# Side-chain changes in a minibinder against YffB

The target was protein YffB from Gammaproteobacteria.

Target sequence: MTTTLYGIKNCDTVKKARKWLEENTIDYTFHDFRVDGINADMITGWLQQQPVEKLVNKRSTTWKQLSDDDKNNLSDTSAISLCVAHETLVKRPVLDHNGDIHLGFKAADYTAIFGK

Starting minibinder sequence: SLDSESLEQAFKENLRELEYLEMLYEDKVEEAEEKGASKEKLERLRRRAIRAIKAFIRLMEIRIRSASASDEEKRAKIEFLRRFKRAIIKAMQ

The predicted pose of the binder on its target:
């Protein structure tokens, strides 16, 4: 039974999520993609609960710079390769709370998830 | 002024800061969209982000030009920044 928050440490939305967790006395582990790594098993696991359209951050500059072929042929398989190569493509933060995967941060969502 | 080794490290750190500026823009646009922001407000956020990125790159270029590194190294870094700026601005428009 664990809570893990994944993201890029200095990203604004990730910092907001960490602040919320700490203010609400939630024990959690932080996994920084740029320090602790990102691999295919992580993305594959998250895709079992979350559609590729939500997991891949299409607002990112990295997404917008991909070829039209990459954008038009996005699949679970290509999303795994793209996100491992470019961690900024992962919708951030990813919350794994007792095996349940949530994407992004809203205080109201976290309040409901943790019963606060 | 910076020598070649110190310039390289400062350059890498500054590129990471540019990525954080991009990510901040992405987060602010997403938040604004979720709150129902007008098309005009979203365009204003985009313009602010582009201005901030351009200003930061100008400061980086000034630092590079004043460094004690070779002209060849300085030129390579400035050309990299100009390509990076063009790519970012194109992606935001």
């Amino acid at each position: 039974m664990t809570t893990t928050l994944y993201g890029i440490k200095n990203c604004d939305t990730v910092k907001k999520a960490r602040k919320w967790l700490e203010e609400n006395t939630i024990d959690y582990t932080f996994h920084d993609f740029r320090v602790d790594g990102i691999n295919a098993d992580m993305i594959t696991g998250w895709l079992q609960q979350q559609p590729v359209e939500k997991l891949v951050n299409k607002r990112s500059t990295t997404w917008k710079q991909l070829s039209d072929d990459d954008k038009n042929n996005l699949s679970d398989t290509s999303a795994i390769s793209l996100c491992v190569a470019h961690e900024t493509l992962v919708k951030r933060p990813v919350l794994d709370h007792n095996g349940d995967i949530h994407l992004g941060f809203k205080a109201a969502d976290y309040t409901a998830i943790f019963g606060k | 002024s910076l020598d070649s080794e110190s310039l390289e490290q400062a350059f890498k750190e500054n590129l990471r800061e540019l990525e954080y500026l991009e990510m901040l823009y992405e987060d602010k646009v997403e938040e604004a969209e979720e709150k129902g922001a007008s098309k005009e407000k979203l365009e204003r956020l985009r313009r602010r982000a582009i201005r901030a990125i351009k200003a930061f790159i100008r400061l980086m270029e000034i630092r590079i030009r004043s460094a004690s590194a070779s002209d060849e190294e300085k030129r390579a870094k400035i050309e990299f920044l100009r390509r990076f700026k063009r790519a970012i601005i194109k992606a935001m428009q």

All structures and binding effects described here were computed, and none was measured.

## The surface around target T61 and Q65

The first mutant carried F84K in binder helix 3, where the phenylalanine had made no lasting contact with the target. Predicted affinity increased greatly. The new lysine hydrogen-bonded to target Q65, as did binder E22, so a long polar side chain probably suited this spot because it could reach and pair with the glutamine amide. This mutant became the parent sequence, the design on which further changes were made and against which they were judged.

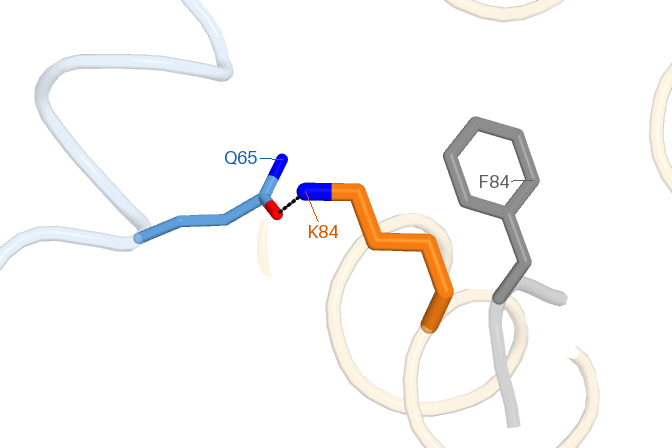
F84K beside target Q65, with the old side chain in gray, the new one in orange and the target residue in blue. Here and below, any dashes link polar atoms that lie close in one sampled model; the text counts only contacts that most of the models share.

In helix 1, E26H replaced a glutamate that lay against target S60 and T61, hydrogen-bonded to the backbone and side chain of T61, and formed a salt bridge with target R92. The mutant was predicted to bind far more weakly. It could not be placed reliably on the target, possibly because a mostly neutral imidazole was a poor substitute for the carboxylate.

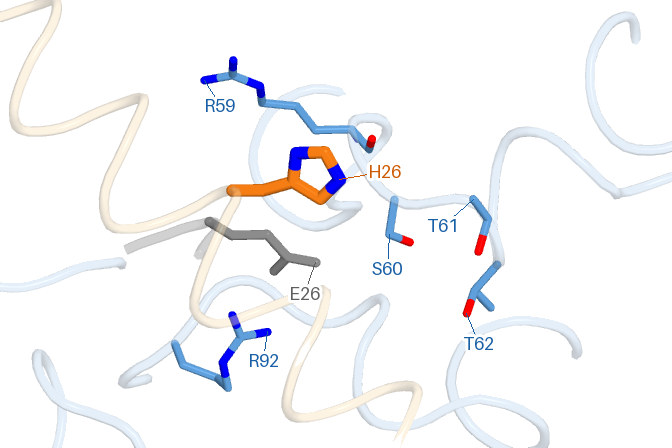
E26H with target R59, S60, T61, T62 and R92.

E26Y exchanged the same glutamate, with its links to target T61 and R92, for tyrosine. Predicted affinity decreased sharply. The ring rested against target R59 and S60 but reproduced neither the hydrogen bonds nor the salt bridge, suggesting that packing could not replace polar pairing here.

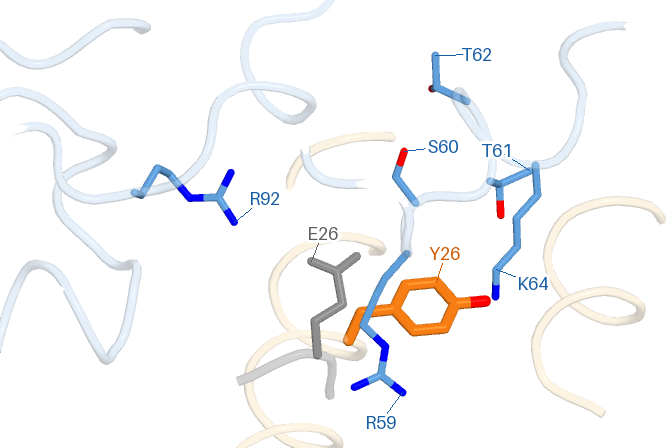
E26Y among target residues including R59, S60, T61 and R92.

## Contacts from target R34 across to T61

E19F removed a helix 1 glutamate that formed a salt bridge with target R34 while sitting near the like charge of target E87. A large decrease in predicted affinity followed, and the model gave no dependable bound arrangement. Either the lost charge or the bulk of a rigid ring could have been responsible.

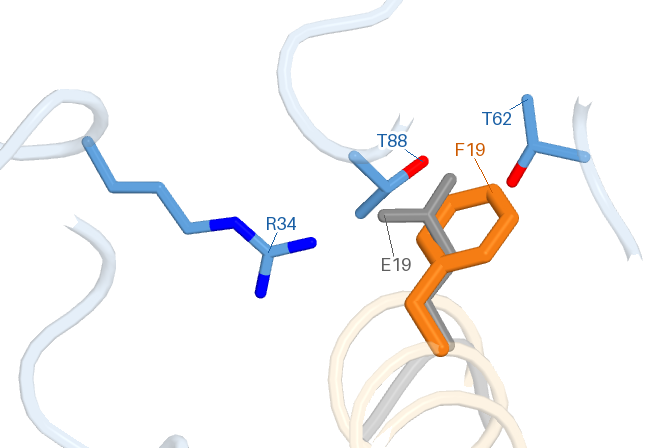
E19F with target R34, T62 and T88.

On helix 3, I88H altered an isoleucine that only grazed target Q65. This mutant was predicted to bind more weakly. The histidine brushed target T61 and Q65, while binder E22 lost its hydrogen bond to T61 and binder A87 its contact with Q65. The cost may therefore have come from disturbing neighbors.

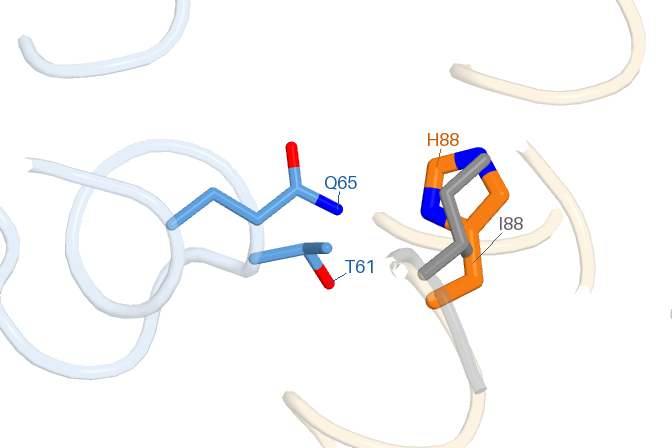
I88H beside target T61 and Q65.

E26R reversed the charge of the binder glutamate that held target T61 and R92. Predicted affinity decreased greatly, and no trustworthy complex emerged. An arginine would have brought positive charge close to target R59 and R92, and could not have accepted hydrogen bonds as the carboxylate did.

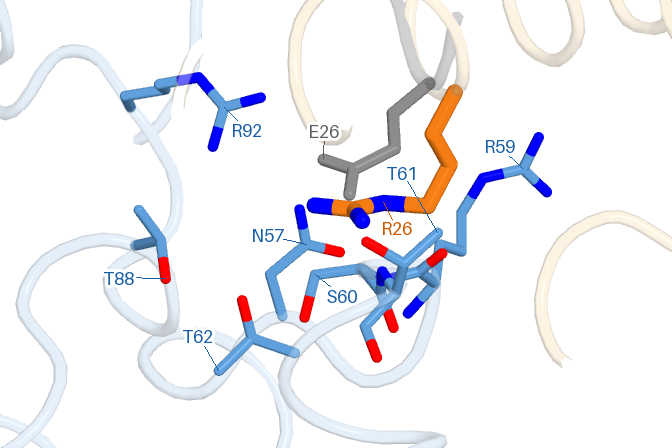
E26R laid onto the pose of the parent sequence, near target R59, S60, T61 and R92.

Y20S/E34Q changed two helix 1 residues: Y20 had leaned on target N10, and E34 had only skimmed target K106. The pair was predicted to bind more weakly. The serine made just a glancing contact with target R34, while the glutamine stayed at the fringe of target K106. Lost aromatic packing seemed the likelier cause, although neither change was tried alone.

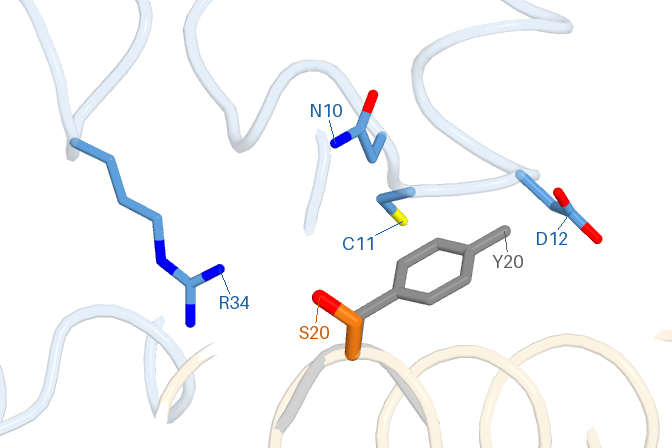
Y20S with target N10, C11, D12 and R34.

E22R replaced the helix 1 glutamate that hydrogen-bonded to target T61 and Q65. The result was a steep decrease in predicted affinity, with no reliable placement of the binder. The longer, positive side chain probably could not take over as a hydrogen-bond acceptor between these polar residues.

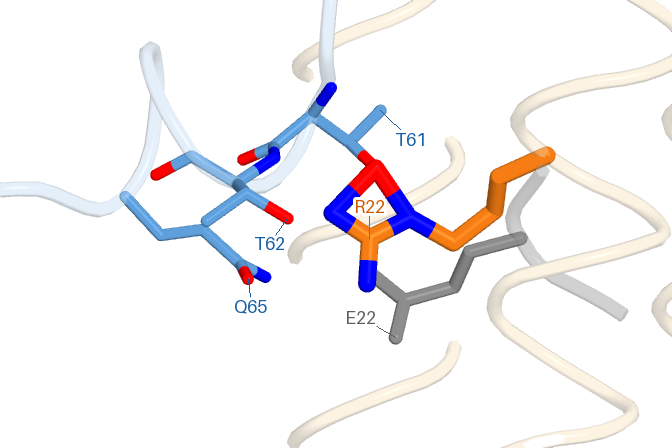
E22R beside target T61, T62 and Q65.

E19Y put tyrosine in place of the binder glutamate paired with target R34. This mutant was predicted to bind much more weakly, and its position on the target was uncertain. Since phenylalanine had fared similarly, adding a hydroxyl apparently did not make an aromatic ring acceptable here.

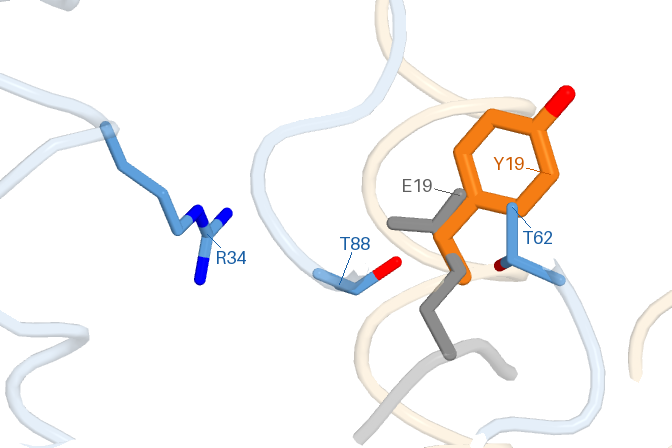
E19Y with target R34, T62 and T88.

## The periphery and the edge near target D12 and K16

A37E/A49L changed alanines in a binder loop and in helix 2, neither in steady contact with the target. Predicted affinity decreased. The new side chains did not engage the target either, although binder E34 gained a salt bridge with target K106. The contacts did not explain the decrease.

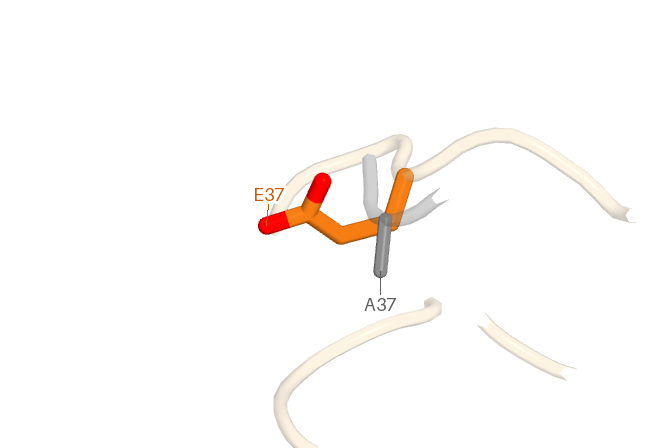
A37E, with no target residue near enough to be drawn.

E31K reversed the charge of a helix 1 glutamate that had formed a salt bridge with target K16. The mutant was predicted to bind more tightly. The lysine paired with target D12, and binder E34 took over the bridge to target K16. The new positive charge may also have eased the repulsion between target D12 and binder D27. E31K joined F84K in the parent sequence.

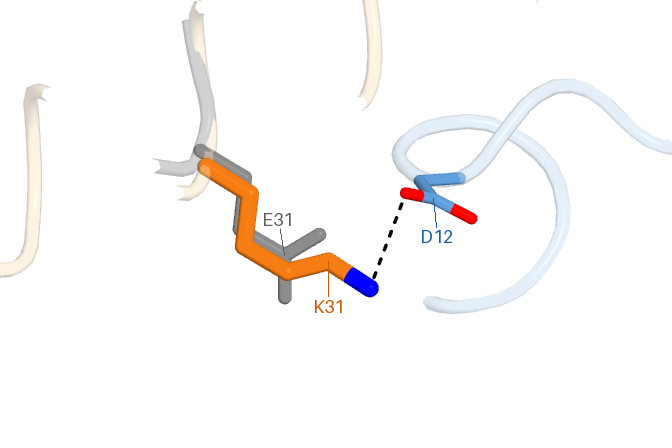
E31K beside target D12, with the earlier binder laid onto the new pose.

## Side chains facing target S60 to Q65

E26D/E33M shortened the binder glutamate that hydrogen-bonded to target T61 and replaced another in helix 1 that by then had no stable target contact. Predicted affinity increased. The aspartate kept the packing against target S60 and T61 and the hydrogen bonds to T61, while the methionine found no steady partner. Binder E22 moved a hydrogen bond from target T61 to T62, and binder E34 lost its bridge to target K16. A shorter acid may have seated the helix better, but the two changes were not separated. Both entered the parent sequence.

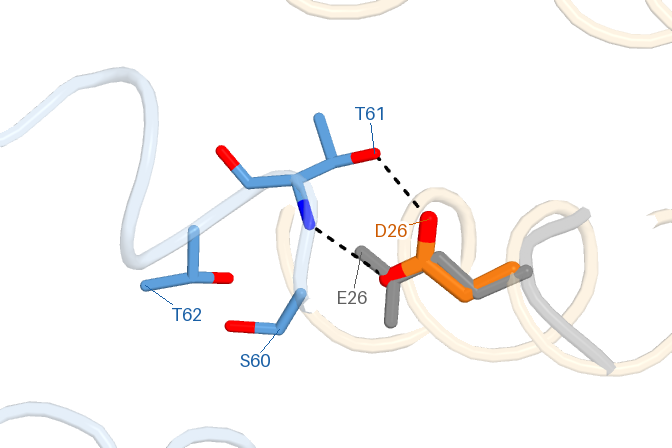
E26D with target S60, T61 and T62.

E22L/D26M made hydrophobic the two binder acids that together hydrogen-bonded to target T61, T62 and Q65. This mutant was predicted to bind far more weakly and yielded no convincing complex. Neither new side chain could have maintained that polar network, a plausible cause, though the share of each remained unknown.

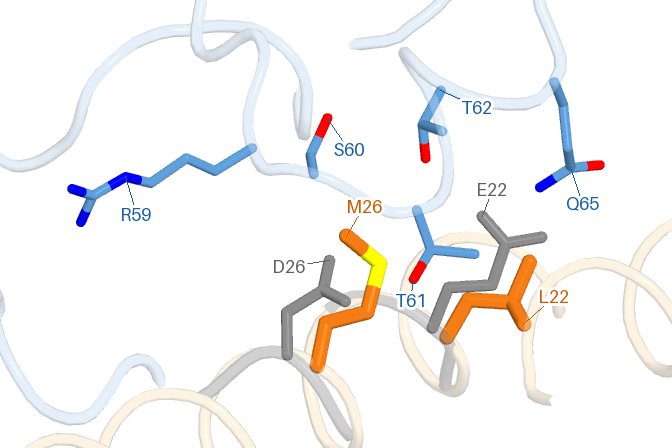
E22L/D26M laid onto the pose of the parent sequence, with target R59, S60, T61, T62 and Q65.

A91G removed a helix 3 methyl group that lightly touched target T61, K64 and Q65. Predicted affinity decreased sharply. The glycine retained only a faint contact with target K64, and binder E22 lost its hydrogen bond to target T62. These small differences hardly accounted for so large an effect; glycine's tendency to destabilize helices may have contributed.

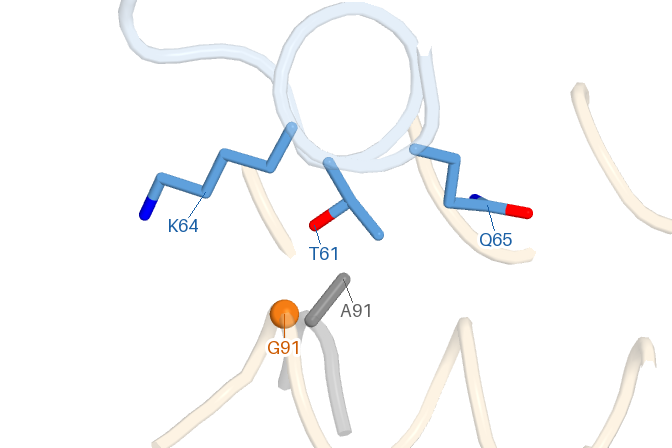
A91G beside target T61, K64 and Q65.

## The patch around target H86, E87 and T88

E19M replaced a binder glutamate that, in this parent sequence, lay against target H86 and hydrogen-bonded to it. Predicted affinity was essentially unchanged, and the change was not kept. The methionine ran along target H86, E87 and T88, while binder Y20 traded a hydrogen bond with target N10 for one with E87. Charge thus seemed dispensable at binder position 19, pointing to shape as the trouble with the aromatic rings, although those were tried in an earlier parent sequence.

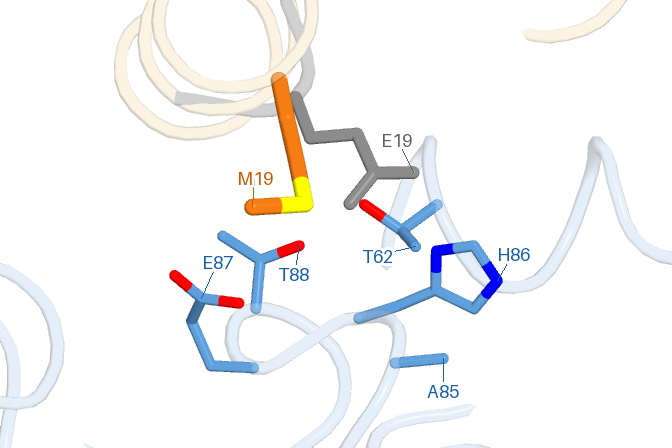
E19M among target residues including H86, E87 and T88.

M23L/A91S altered a helix 1 methionine nestled among target I8, C11, T88 and R92, along with the alanine that skimmed target T61, K64 and Q65. The mutant was predicted to bind more weakly. The leucine kept the methionine's contacts except target I8, and the serine settled against target T61 and K64. Leucine's shorter reach or serine's lower helix preference could each have mattered.

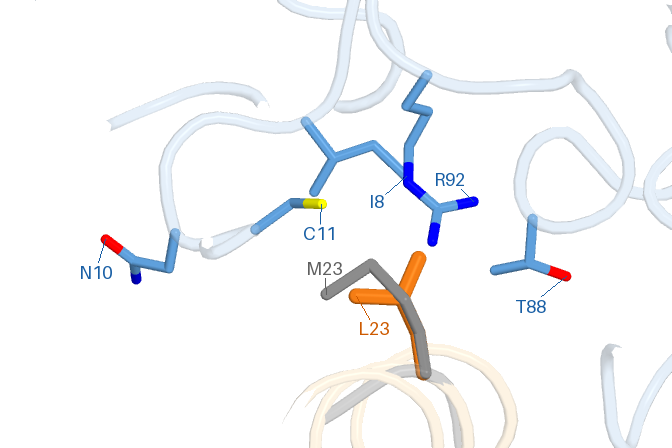
M23L with target I8, N10, C11, T88 and R92.

R16Y replaced a helix 1 arginine that rested on target E87 and formed a salt bridge with it. The mutant was predicted to bind about as tightly as the parent sequence, which was retained. The tyrosine lay against target R34 and E87 and hydrogen-bonded to E87, which apparently made up for the lost charge pair.

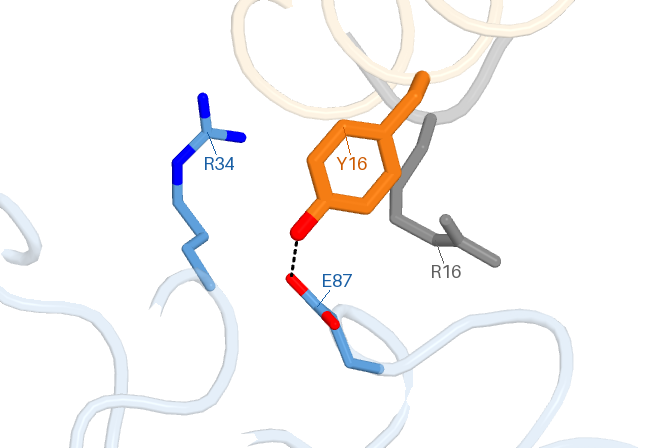
R16Y beside target R34 and E87.

## Polar contacts at target D12, R34 and T62

E17Y/D27V changed two helix 1 acids. E17 had formed a salt bridge with target R34, while D27 had touched target C11 and D12 and hydrogen-bonded to the D12 backbone despite their like charges. Predicted affinity decreased greatly, leaving no reliable binding mode. Valine would have removed the repulsion but also the hydrogen bond, and tyrosine the salt bridge, so either change might have been costly.

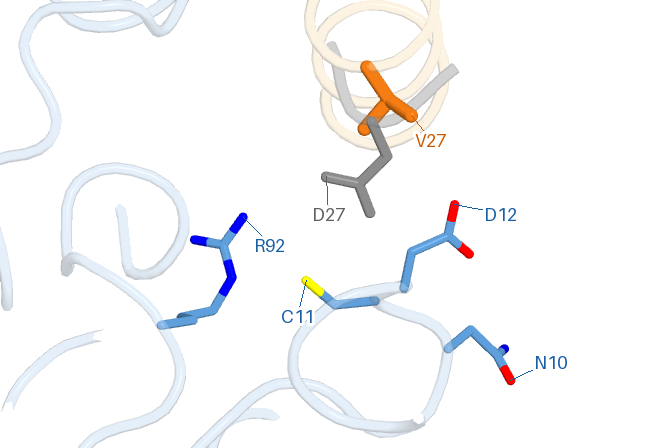
D27V with target N10, C11, D12 and R92.

E22R/A91V replaced the binder glutamate that hydrogen-bonded to target T62 and Q65 and enlarged the alanine near target K64. This combination was predicted to bind far more weakly, and its bound geometry was unresolved. E22R alone had done similar harm in an earlier parent sequence and may have sufficed here, so little could be inferred about the valine.

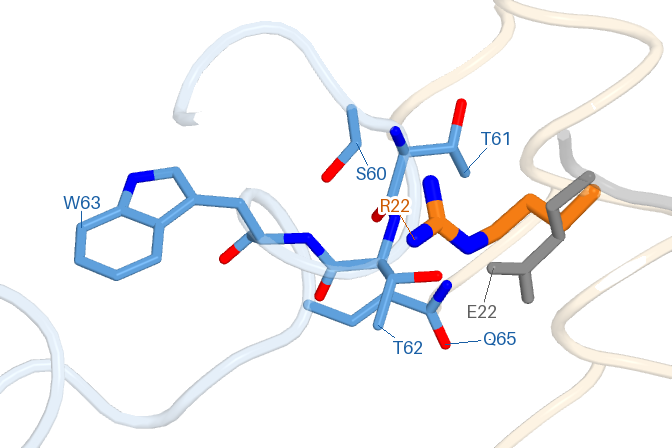
E22R laid onto the pose of the parent sequence, near target T61, T62 and Q65.

## The interface as a whole

The best design overall carried E26D/E31K/E33M/F84K. Its interface was modelled with confidence, and it was predicted to bind far more tightly than the starting minibinder.

Final sequence: SLDSESLEQAFKENLRELEYLEMLYDDKVEKAMEKGASKEKLERLRRRAIRAIKAFIRLMEIRIRSASASDEEKRAKIEFLRRKKRAIIKAMQ

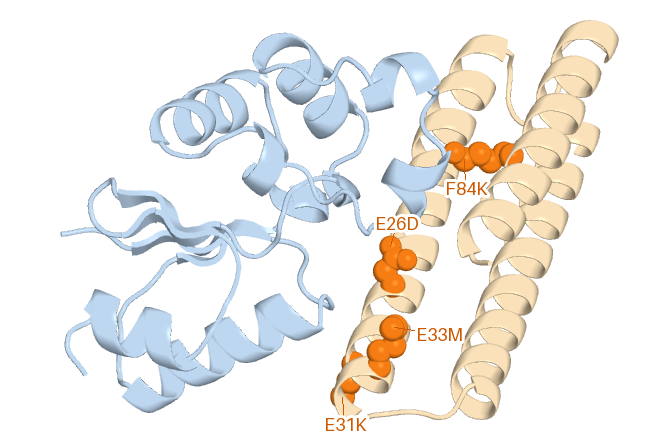
The whole final complex, with the target in pale blue, the binder in pale orange and the side chains that differ from the start as orange spheres.

The predictions favored an interface carried by binder helix 1, with acids at positions 22 and 26 hydrogen-bonding to the target's T61, T62 and Q65 patch. Aspartate served well at 26, though it was tried only alongside M33. Lysine was favored at binder position 84, facing target Q65, and at 31, facing target D12. The predictions also supported keeping alanine at binder position 91 and, on the weaker evidence of paired changes, binder Y20 and M23 for packing and E17 and D27 for polar contacts. Binder position 16 accepted arginine or tyrosine, and position 19 a flexible glutamate or methionine.

The binder changes that the predictions disfavored most were aromatic or positive side chains at 26, arginine at 22, hydrophobic replacement of those two acids together or of E17 and D27 together, aromatic rings at 19, and glycine at 91.